Nanobody design against adenosylmethionine decarboxylase

The target was adenosylmethionine decarboxylase from Chloroflexota: MHLVIDGHDCDTKILQNQKLITTFLEELPNKIGMSKLMSPKVNKYAAKNEEDWGISGFVIIAESHISVHTFPARKYINIDVFSCKNFNVKEIISEVKKYFKLKNVKYWKINRGINTISTNNSNQSLE

The starting nanobody, numbered sequentially along its chain, was: QVQLQESGGGLVQPGGSLRLSCAASGTSDILDFMGWYRQAPGKERELVASIADNGNAAYAESVEGRFTISRDNVKNTLYLQMNSLKPEDTAMYYCRDISSKSWGQGTQVTVSS

The two are predicted to dock like this:
Amino acid sequence: MHLVIDGHDCDTKILQNQKLITTFLEELPNKIGMSKLMSPKVNKYAAKNEEDWGISGFVIIAESHISVHTFPARKYINIDVFSCKNFNVKEIISEVKKYFKLKNVKYWKINRGINTISTNNSNQSLE
Amino acid sequence: QVQLQESGGGLVQPGGSLRLSCAASGTSDILDFMGWYRQAPGKERELVASIADNGNAAYAESVEGRFTISRDNVKNTLYLQMNSLKPEDTAMYYCRDISSKSWGQGTQVTVSS
């Protein structure tokens, strides 16, 4: 199951908070019943323009990953949750909103894996 | 309140080099994101190079390979090494603390024969 999440109109101080992003990546795996395979890697990145600088981080979980990218100047965050295990989408969205104090969230669920091997151009599930 | 002071500008011939410095004061914290901007007469201010406190840097295409941004987190100082200078690099150069949106006063760089 692959959950992709966009947060808009975010608080720019929260999006620059590297400790918060690190804590999110440390704690979310346990809350969704998954074990980390590593400590999170979180880096600030400079950008070629005034709008695309921010913080990027990820953690690997049991043949899967969670990633975060923030864009403070755009008031924007994206989060990927990919796992071979089932997880509760509503619970993940609730946690993401709580950690980052998000009010404007859009998300998509994408079905991937063995069930798509024989599928040609099947439509993605958007929920 | 962060205060930023640039230095190192001047007149140089094409192909020459300059090193700009920007001293930050008014805080003991390491500044998360800093950058060098420039503004030529009649043009908008543009980002030249940016750097995070971990050393990750980015450059405008027009200066990549010629300019090097660096920082000293102990001295709270930002640098711009400018090599192979061209007349089109002539501008007022500004230091910025991107997180606080603070600007320096600028230092003039003039590349002319």
């Amino acid at each position: 199951m692959h959950l992709v999440i966009d947060g808009h109109d975010c608080d720019t101080k929260i999006l620059q908070n590297q400790k918060l992003i690190t804590t999110f990546l440390e704690e979310l795996p346990n809350k969704i019943g998954m074990s980390k395979l590593m400590s999170p890697k979180v880096n600030k990145y400079a950008a070629k323009n005034e709008e695309d600088w921010g913080i990027s981080g990820f953690v690997i979980i049991a043949e899967s990953h969670i990633s975060v990218h923030t864009f403070p100047a755009r008031k924007y965050i994206n989060i990927d949750v990919f796992s071979c295990k089932n997880f509760n989408v509503k619970e993940i969205i609730s946690e993401v909103k709580k950690y980052f104090k998000l009010k404007n969230v859009k998300y998509w669920k994408i079905n991937r894996g063995i069930n798509t091997i024989s599928t040609n151009n099947s439509n993605q599930s958007l929920e | 309140q962060v205060q930023l002071q640039e230095s190192g500008g001047g007149l140089v011939q094409p192909g020459g080099s300059l090193r700009l410095s920007c001293a930050a004061s008014g805080t003991s914290d390491i500044l998360d994101f800093m950058g060098w901007y420039r503004q030529a007469p009649g043009k908008e201010r543009e980002l030249v190079a940016s750097i995070a406190d971990n050393g990750n840097a980015a450059y405008a295409e027009s200066v990549e390979g010629r300019f090097t941004i660096s920082r000293d987190n102990v001295k709270n100082t930002l640098y711009l090494q400018m090599n192979s200078l061209k007349p089109e690099d002539t501008a007022m150069y500004y230091c910025r603390d991107i997180s606080s949106k603070s600007w320096g006063q600028g230092t003039q760089v003039t590349v002319s024969s």

All structures and binding outcomes here were computed, and none was measured.

The first trial, Asn56Gln in CDR2, improved the modelled interface. Asparagine had only grazed the target strand running from Lys44 to Ala46, whereas glutamine lay against Tyr45 and Ala46 and hydrogen-bonded to the Ala46 backbone. Its extra methylene probably brought the amide within reach. This design became the baseline.

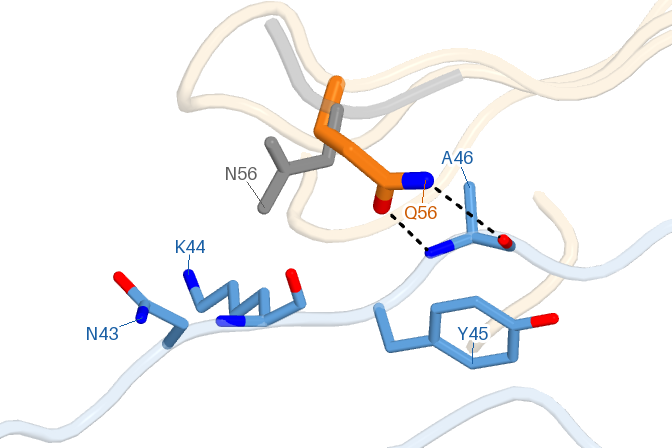
Asn56Gln beside target Lys44, Tyr45 and Ala46, with the old side chain gray, the new one orange and target residues blue. Here and below, any dashes link polar atoms that lie close in one sampled model; the description keeps to bonds found in a majority of the models.

Leu31Ile/Ile98Leu brought a predicted gain and was carried forward. Position 31 in CDR1 had no stable target contact with either residue. In CDR3, Leu98 rested on target Trp53 as isoleucine had, while neighbouring Ser99 traded its hydrogen bond to target Gln16 for contact with Trp53. Leucine's shape may suit that ring better, but the two swaps were not separated.

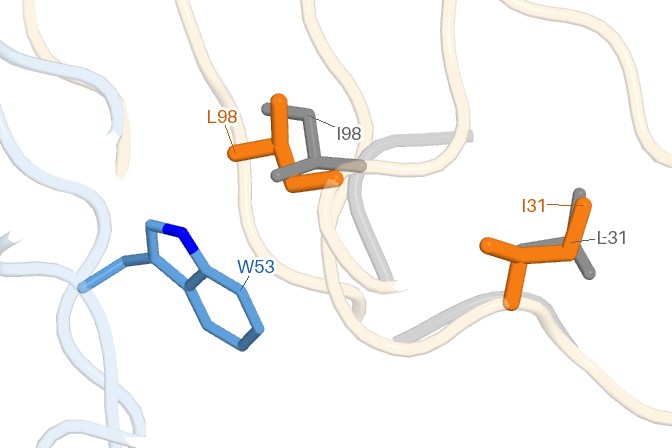
Leu31Ile/Ile98Leu, shown with target Trp53.

With Ser50Gly in CDR2, the modelled interface deteriorated, and the baseline stood. Serine had hydrogen-bonded to the backbone of target Ala47, but glycine merely brushed target Ala46 and Trp53. The small hydroxyl side chain apparently helped secure this target loop.

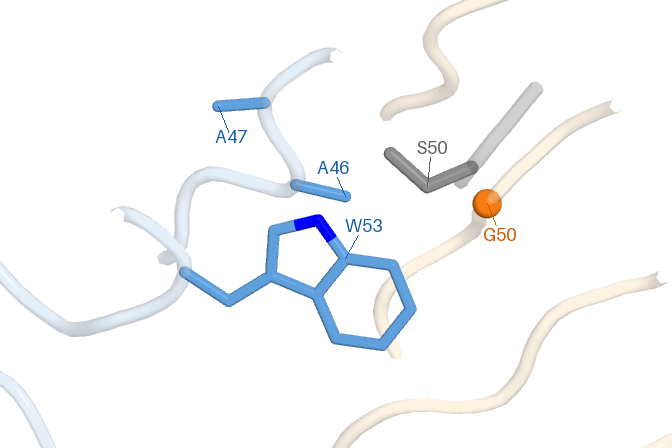
Ser50Gly near target Ala46, Ala47 and Trp53.

Ile51Leu/Arg96Gln caused a large predicted loss and was discarded. No reliable binding pose emerged. Ile51 in CDR2 had hardly met the target, whereas Arg96 in CDR3 had formed a salt bridge with target Glu50. Removing that positive charge is the likelier cause, although the swap at 51 could have disturbed the nanobody itself.

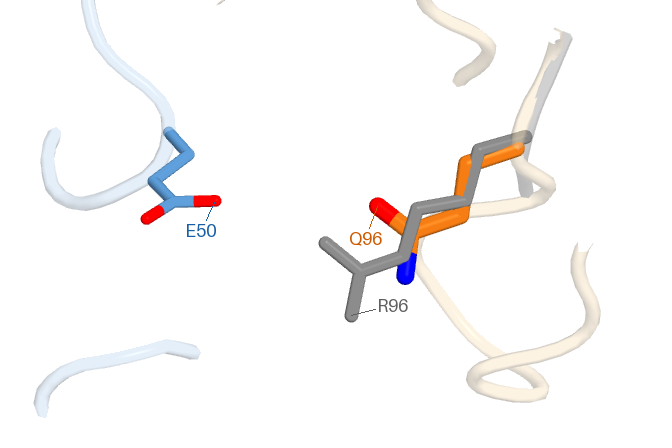
Arg96Gln and target Glu50, with the variant laid onto the earlier pose.

The modelled interface deteriorated sharply with Phe33Ser in CDR1, which was rejected. Phenylalanine had spanned target Lys44, Tyr45, Ala46, Trp53 and Gly54, and with serine the complex could not be placed with confidence. A small polar side chain presumably left this broad patch uncovered.

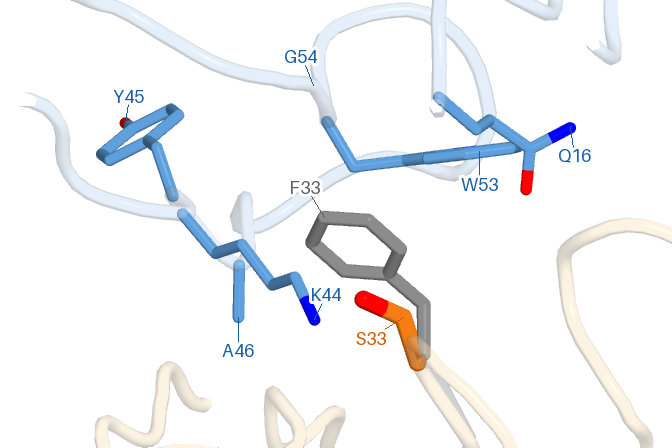
Phe33Ser laid onto the earlier pose, with target Lys44, Tyr45, Ala46, Trp53 and Gly54.

Asp53Glu/Ala58Gln, both in CDR2, gave a large predicted loss and was dropped. Glu53 kept the salt bridge to target Lys44 but lost aspartate's close packing. Ala58 had nestled against target Ala47 and Lys48, while glutamine reached Tyr45 and the Ala46 backbone instead. The pose shifted, giving the binder's Glu46 a salt bridge to target Lys48 but breaking its Tyr37 hydrogen bond to target Glu50. Either longer side chain may have forced the move.

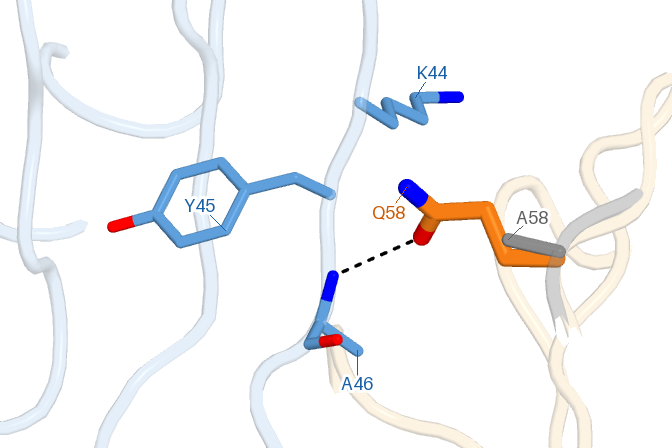
Ala58Gln with target Lys44, Tyr45 and Ala46, the old binder laid onto the new pose.

Phe33Glu/Tyr59Trp produced a steep predicted loss, leaving the baseline in place. No dependable pose was found. Tyr59 in CDR2 had only skimmed target Lys48, so suspicion falls on replacing the central aromatic ring with a charge. That fits the serine result, though Trp59 may have contributed.

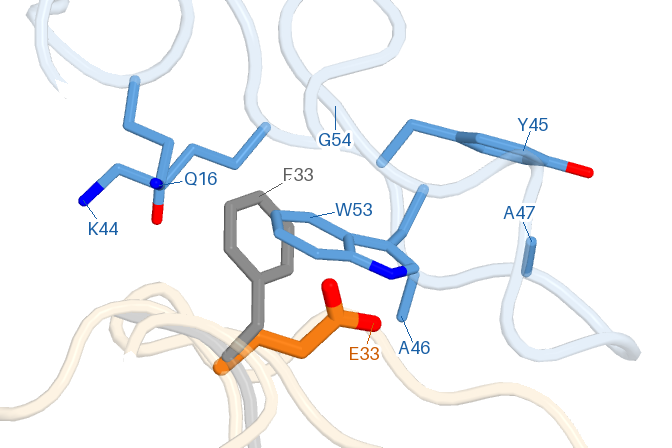
Phe33Glu laid onto the earlier pose, among target Lys44, Tyr45, Ala46, Trp53 and Gly54.

After Leu98Asn, the modelled interface deteriorated greatly, and leucine stayed. Asparagine still touched target Trp53, but the binder's Ser99 left that ring for target Gln16, and the hydrogen bond from binder Tyr37 to target Glu50 disappeared. Though similar to leucine in size, a polar amide is probably a poorer partner for the indole surface.

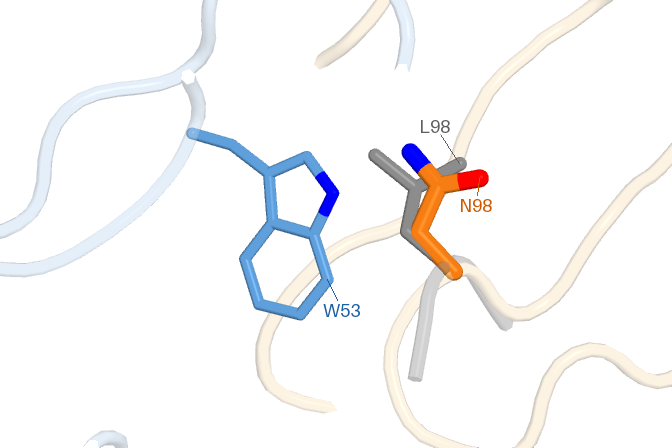
Leu98Asn against target Trp53.

A large predicted loss followed Ala52Phe/Leu98Phe, and neither swap was kept. Ala52 in CDR2 had sat just beside target Lys44 and Ala46, and Leu98 against Trp53. With both enlarged, the nanobody had no convincing pose. Crowding is plausible, but which ring might be responsible was unresolved.

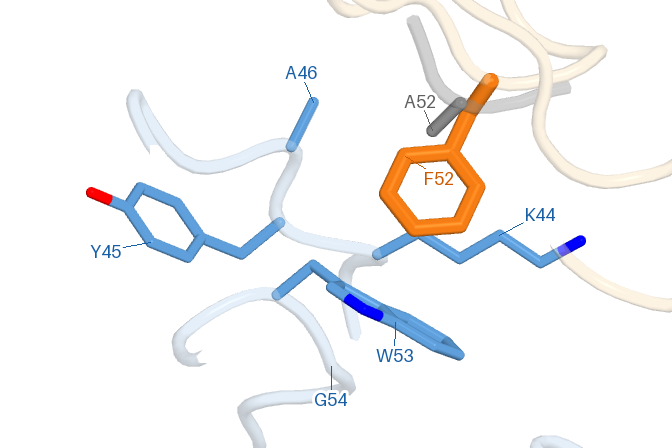
Ala52Phe with target Lys44, Tyr45, Ala46, Trp53 and Gly54.

Phe33Trp/Ser99Gly improved the modelled interface and became the baseline. Tryptophan retained contact with target Lys44, Trp53 and Gly54, gave up Ala46, and reached Gln16 and Ile55. It also hydrogen-bonded to the backbone of target Tyr45, something phenylalanine's ring cannot do. Gly99 only brushed target Gln16 and Trp53, and may have made room for the larger ring.

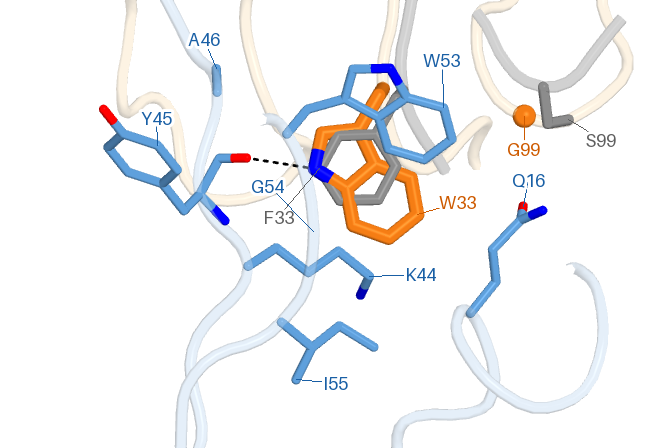
Phe33Trp/Ser99Gly with target Gln16, Lys44, Tyr45, Trp53, Gly54 and Ile55.

Trp33Phe, a reversal that left Gly99 in place, gave a predicted loss. Phenylalanine still met target Lys44, Trp53 and Gly54, but the reach to Gln16 and Ile55 and the Tyr45 hydrogen bond were gone. This isolated a benefit of tryptophan, probably from its wider surface and ring NH, and it was retained.

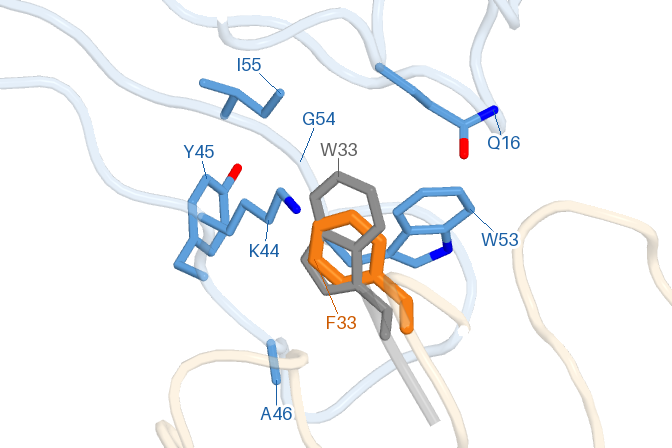
Trp33Phe with target Gln16, Lys44, Tyr45, Trp53, Gly54 and Ile55.

Under Asp53Lys/Gly99Ile the modelled interface deteriorated severely, so the pair was set aside. The pose became uncertain. The first swap replaced a salt-bridge partner of target Lys44 with a like charge, and the second added branched bulk near target Gln16 and Trp53. Repulsion, crowding or both could account for the result.

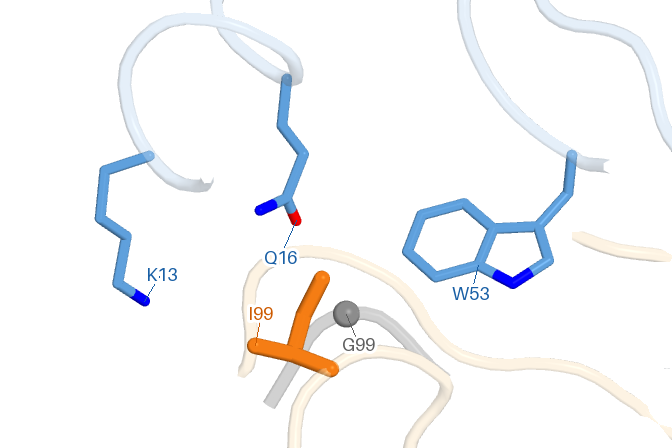
Gly99Ile near target Lys13, Gln16 and Trp53.

Gln56His left the modelled interface essentially unchanged, and glutamine remained. Histidine reproduced both the contacts with target Tyr45 and Ala46 and the hydrogen bond to the Ala46 backbone. Reach and hydrogen-bonding ability seemed to matter more here than exact shape.

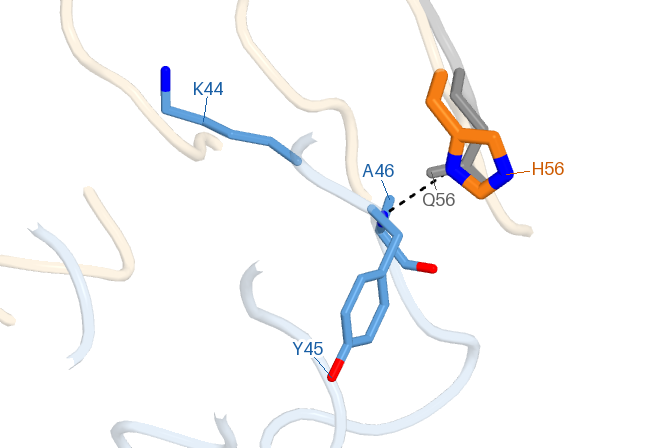
Gln56His beside target Lys44, Tyr45 and Ala46.

Asp32Tyr/Leu98Ile led to a large predicted loss and was not adopted. Tyrosine in CDR1 still lay against target Lys44 but could not replace aspartate's salt bridge. Ile98 touched target Trp53, as it had in the starting design. The missing charge is the more evident explanation, though undoing the earlier leucine swap may also have hurt.

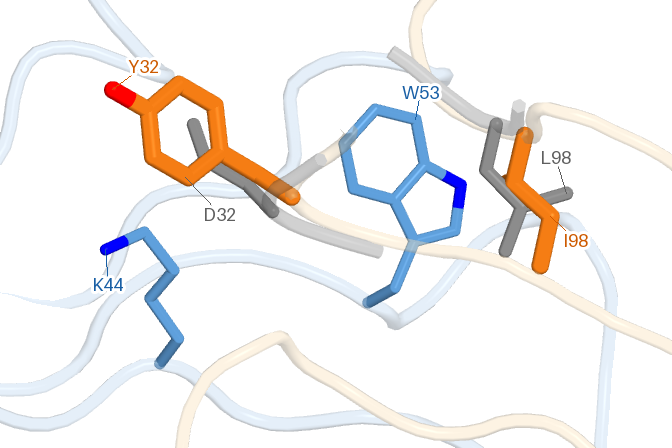
Asp32Tyr/Leu98Ile with target Lys44 and Trp53.

For Asn54Asp/Tyr59Leu in CDR2, the predicted loss was large, and the baseline held. Asn54 had hydrogen-bonded to the backbone of target Lys44, while aspartate made no lasting contact. Leu59, like tyrosine, only skimmed target Lys48. Despite some new contacts at target Ala47 and Lys48, binder Gln56 lost its packing against target Tyr45 and Ala46, and binder Tyr37 its hydrogen bond to target Glu50. The harm may therefore have been indirect.

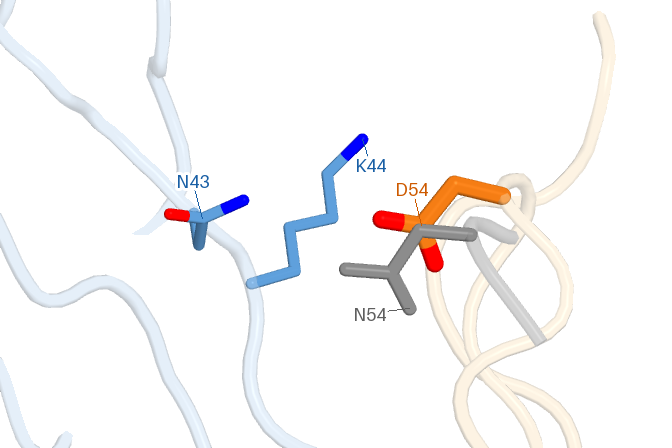
Asn54Asp near target Asn43 and Lys44.

Asn54Ser/Lys101Gly yielded a predicted gain and became the baseline. Serine also gave up the hydrogen bond to target Lys44, so that bond was evidently dispensable in this setting. Position 101 in CDR3 had no stable target contact before or after, but the backbone of binder Gly99 gained a hydrogen bond to target Gln16. Glycine may have let the loop settle differently, though the contacts credit neither swap clearly.

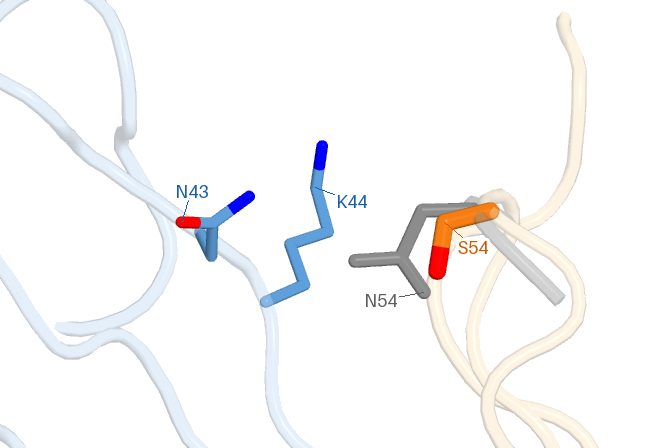
Asn54Ser near target Asn43 and Lys44.

That design was the best overall, with a confidently modelled interface and a large predicted gain over the start. It carried Leu31Ile/Phe33Trp/Asn54Ser/Asn56Gln/Ile98Leu/Ser99Gly/Lys101Gly.

Its sequence was: QVQLQESGGGLVQPGGSLRLSCAASGTSDIIDWMGWYRQAPGKERELVASIADSGQAAYAESVEGRFTISRDNVKNTLYLQMNSLKPEDTAMYYCRDLGSGSWGQGTQVTVSS

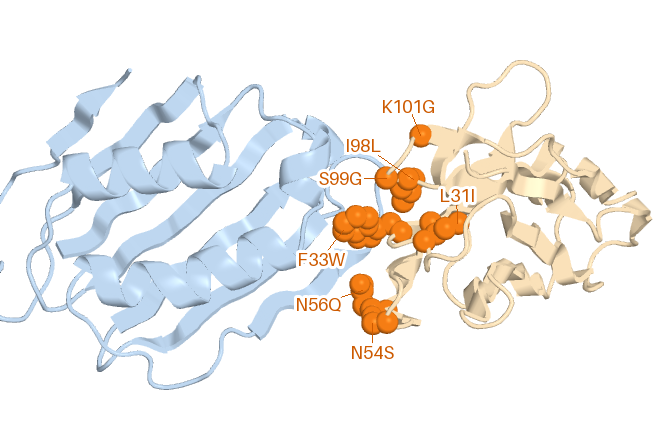
The whole final complex, with the target pale blue, the binder pale orange and side chains that differ from the start as orange spheres.

For this target, the predictions favor a large aromatic at binder position 33, best of all tryptophan, covering the patch around target Lys44 and Trp53, with hydrophobic leucine at 98 also against Trp53. They favor hydrogen bonds to the exposed target backbone, from serine at 50 to Ala47 and from glutamine or histidine at 56 to Ala46. The best model also paired binder Asp32 and Asp53 with target Lys44, and binder Arg96 and Tyr37 with target Glu50.

The predictions argue against serine at 33, glycine at 50 and a polar amide at 98. Less certainly, because the evidence came from paired swaps, they argue against a charge at 33, removing or reversing the salt-bridging charges, and adding bulk at 52, 58 or 99.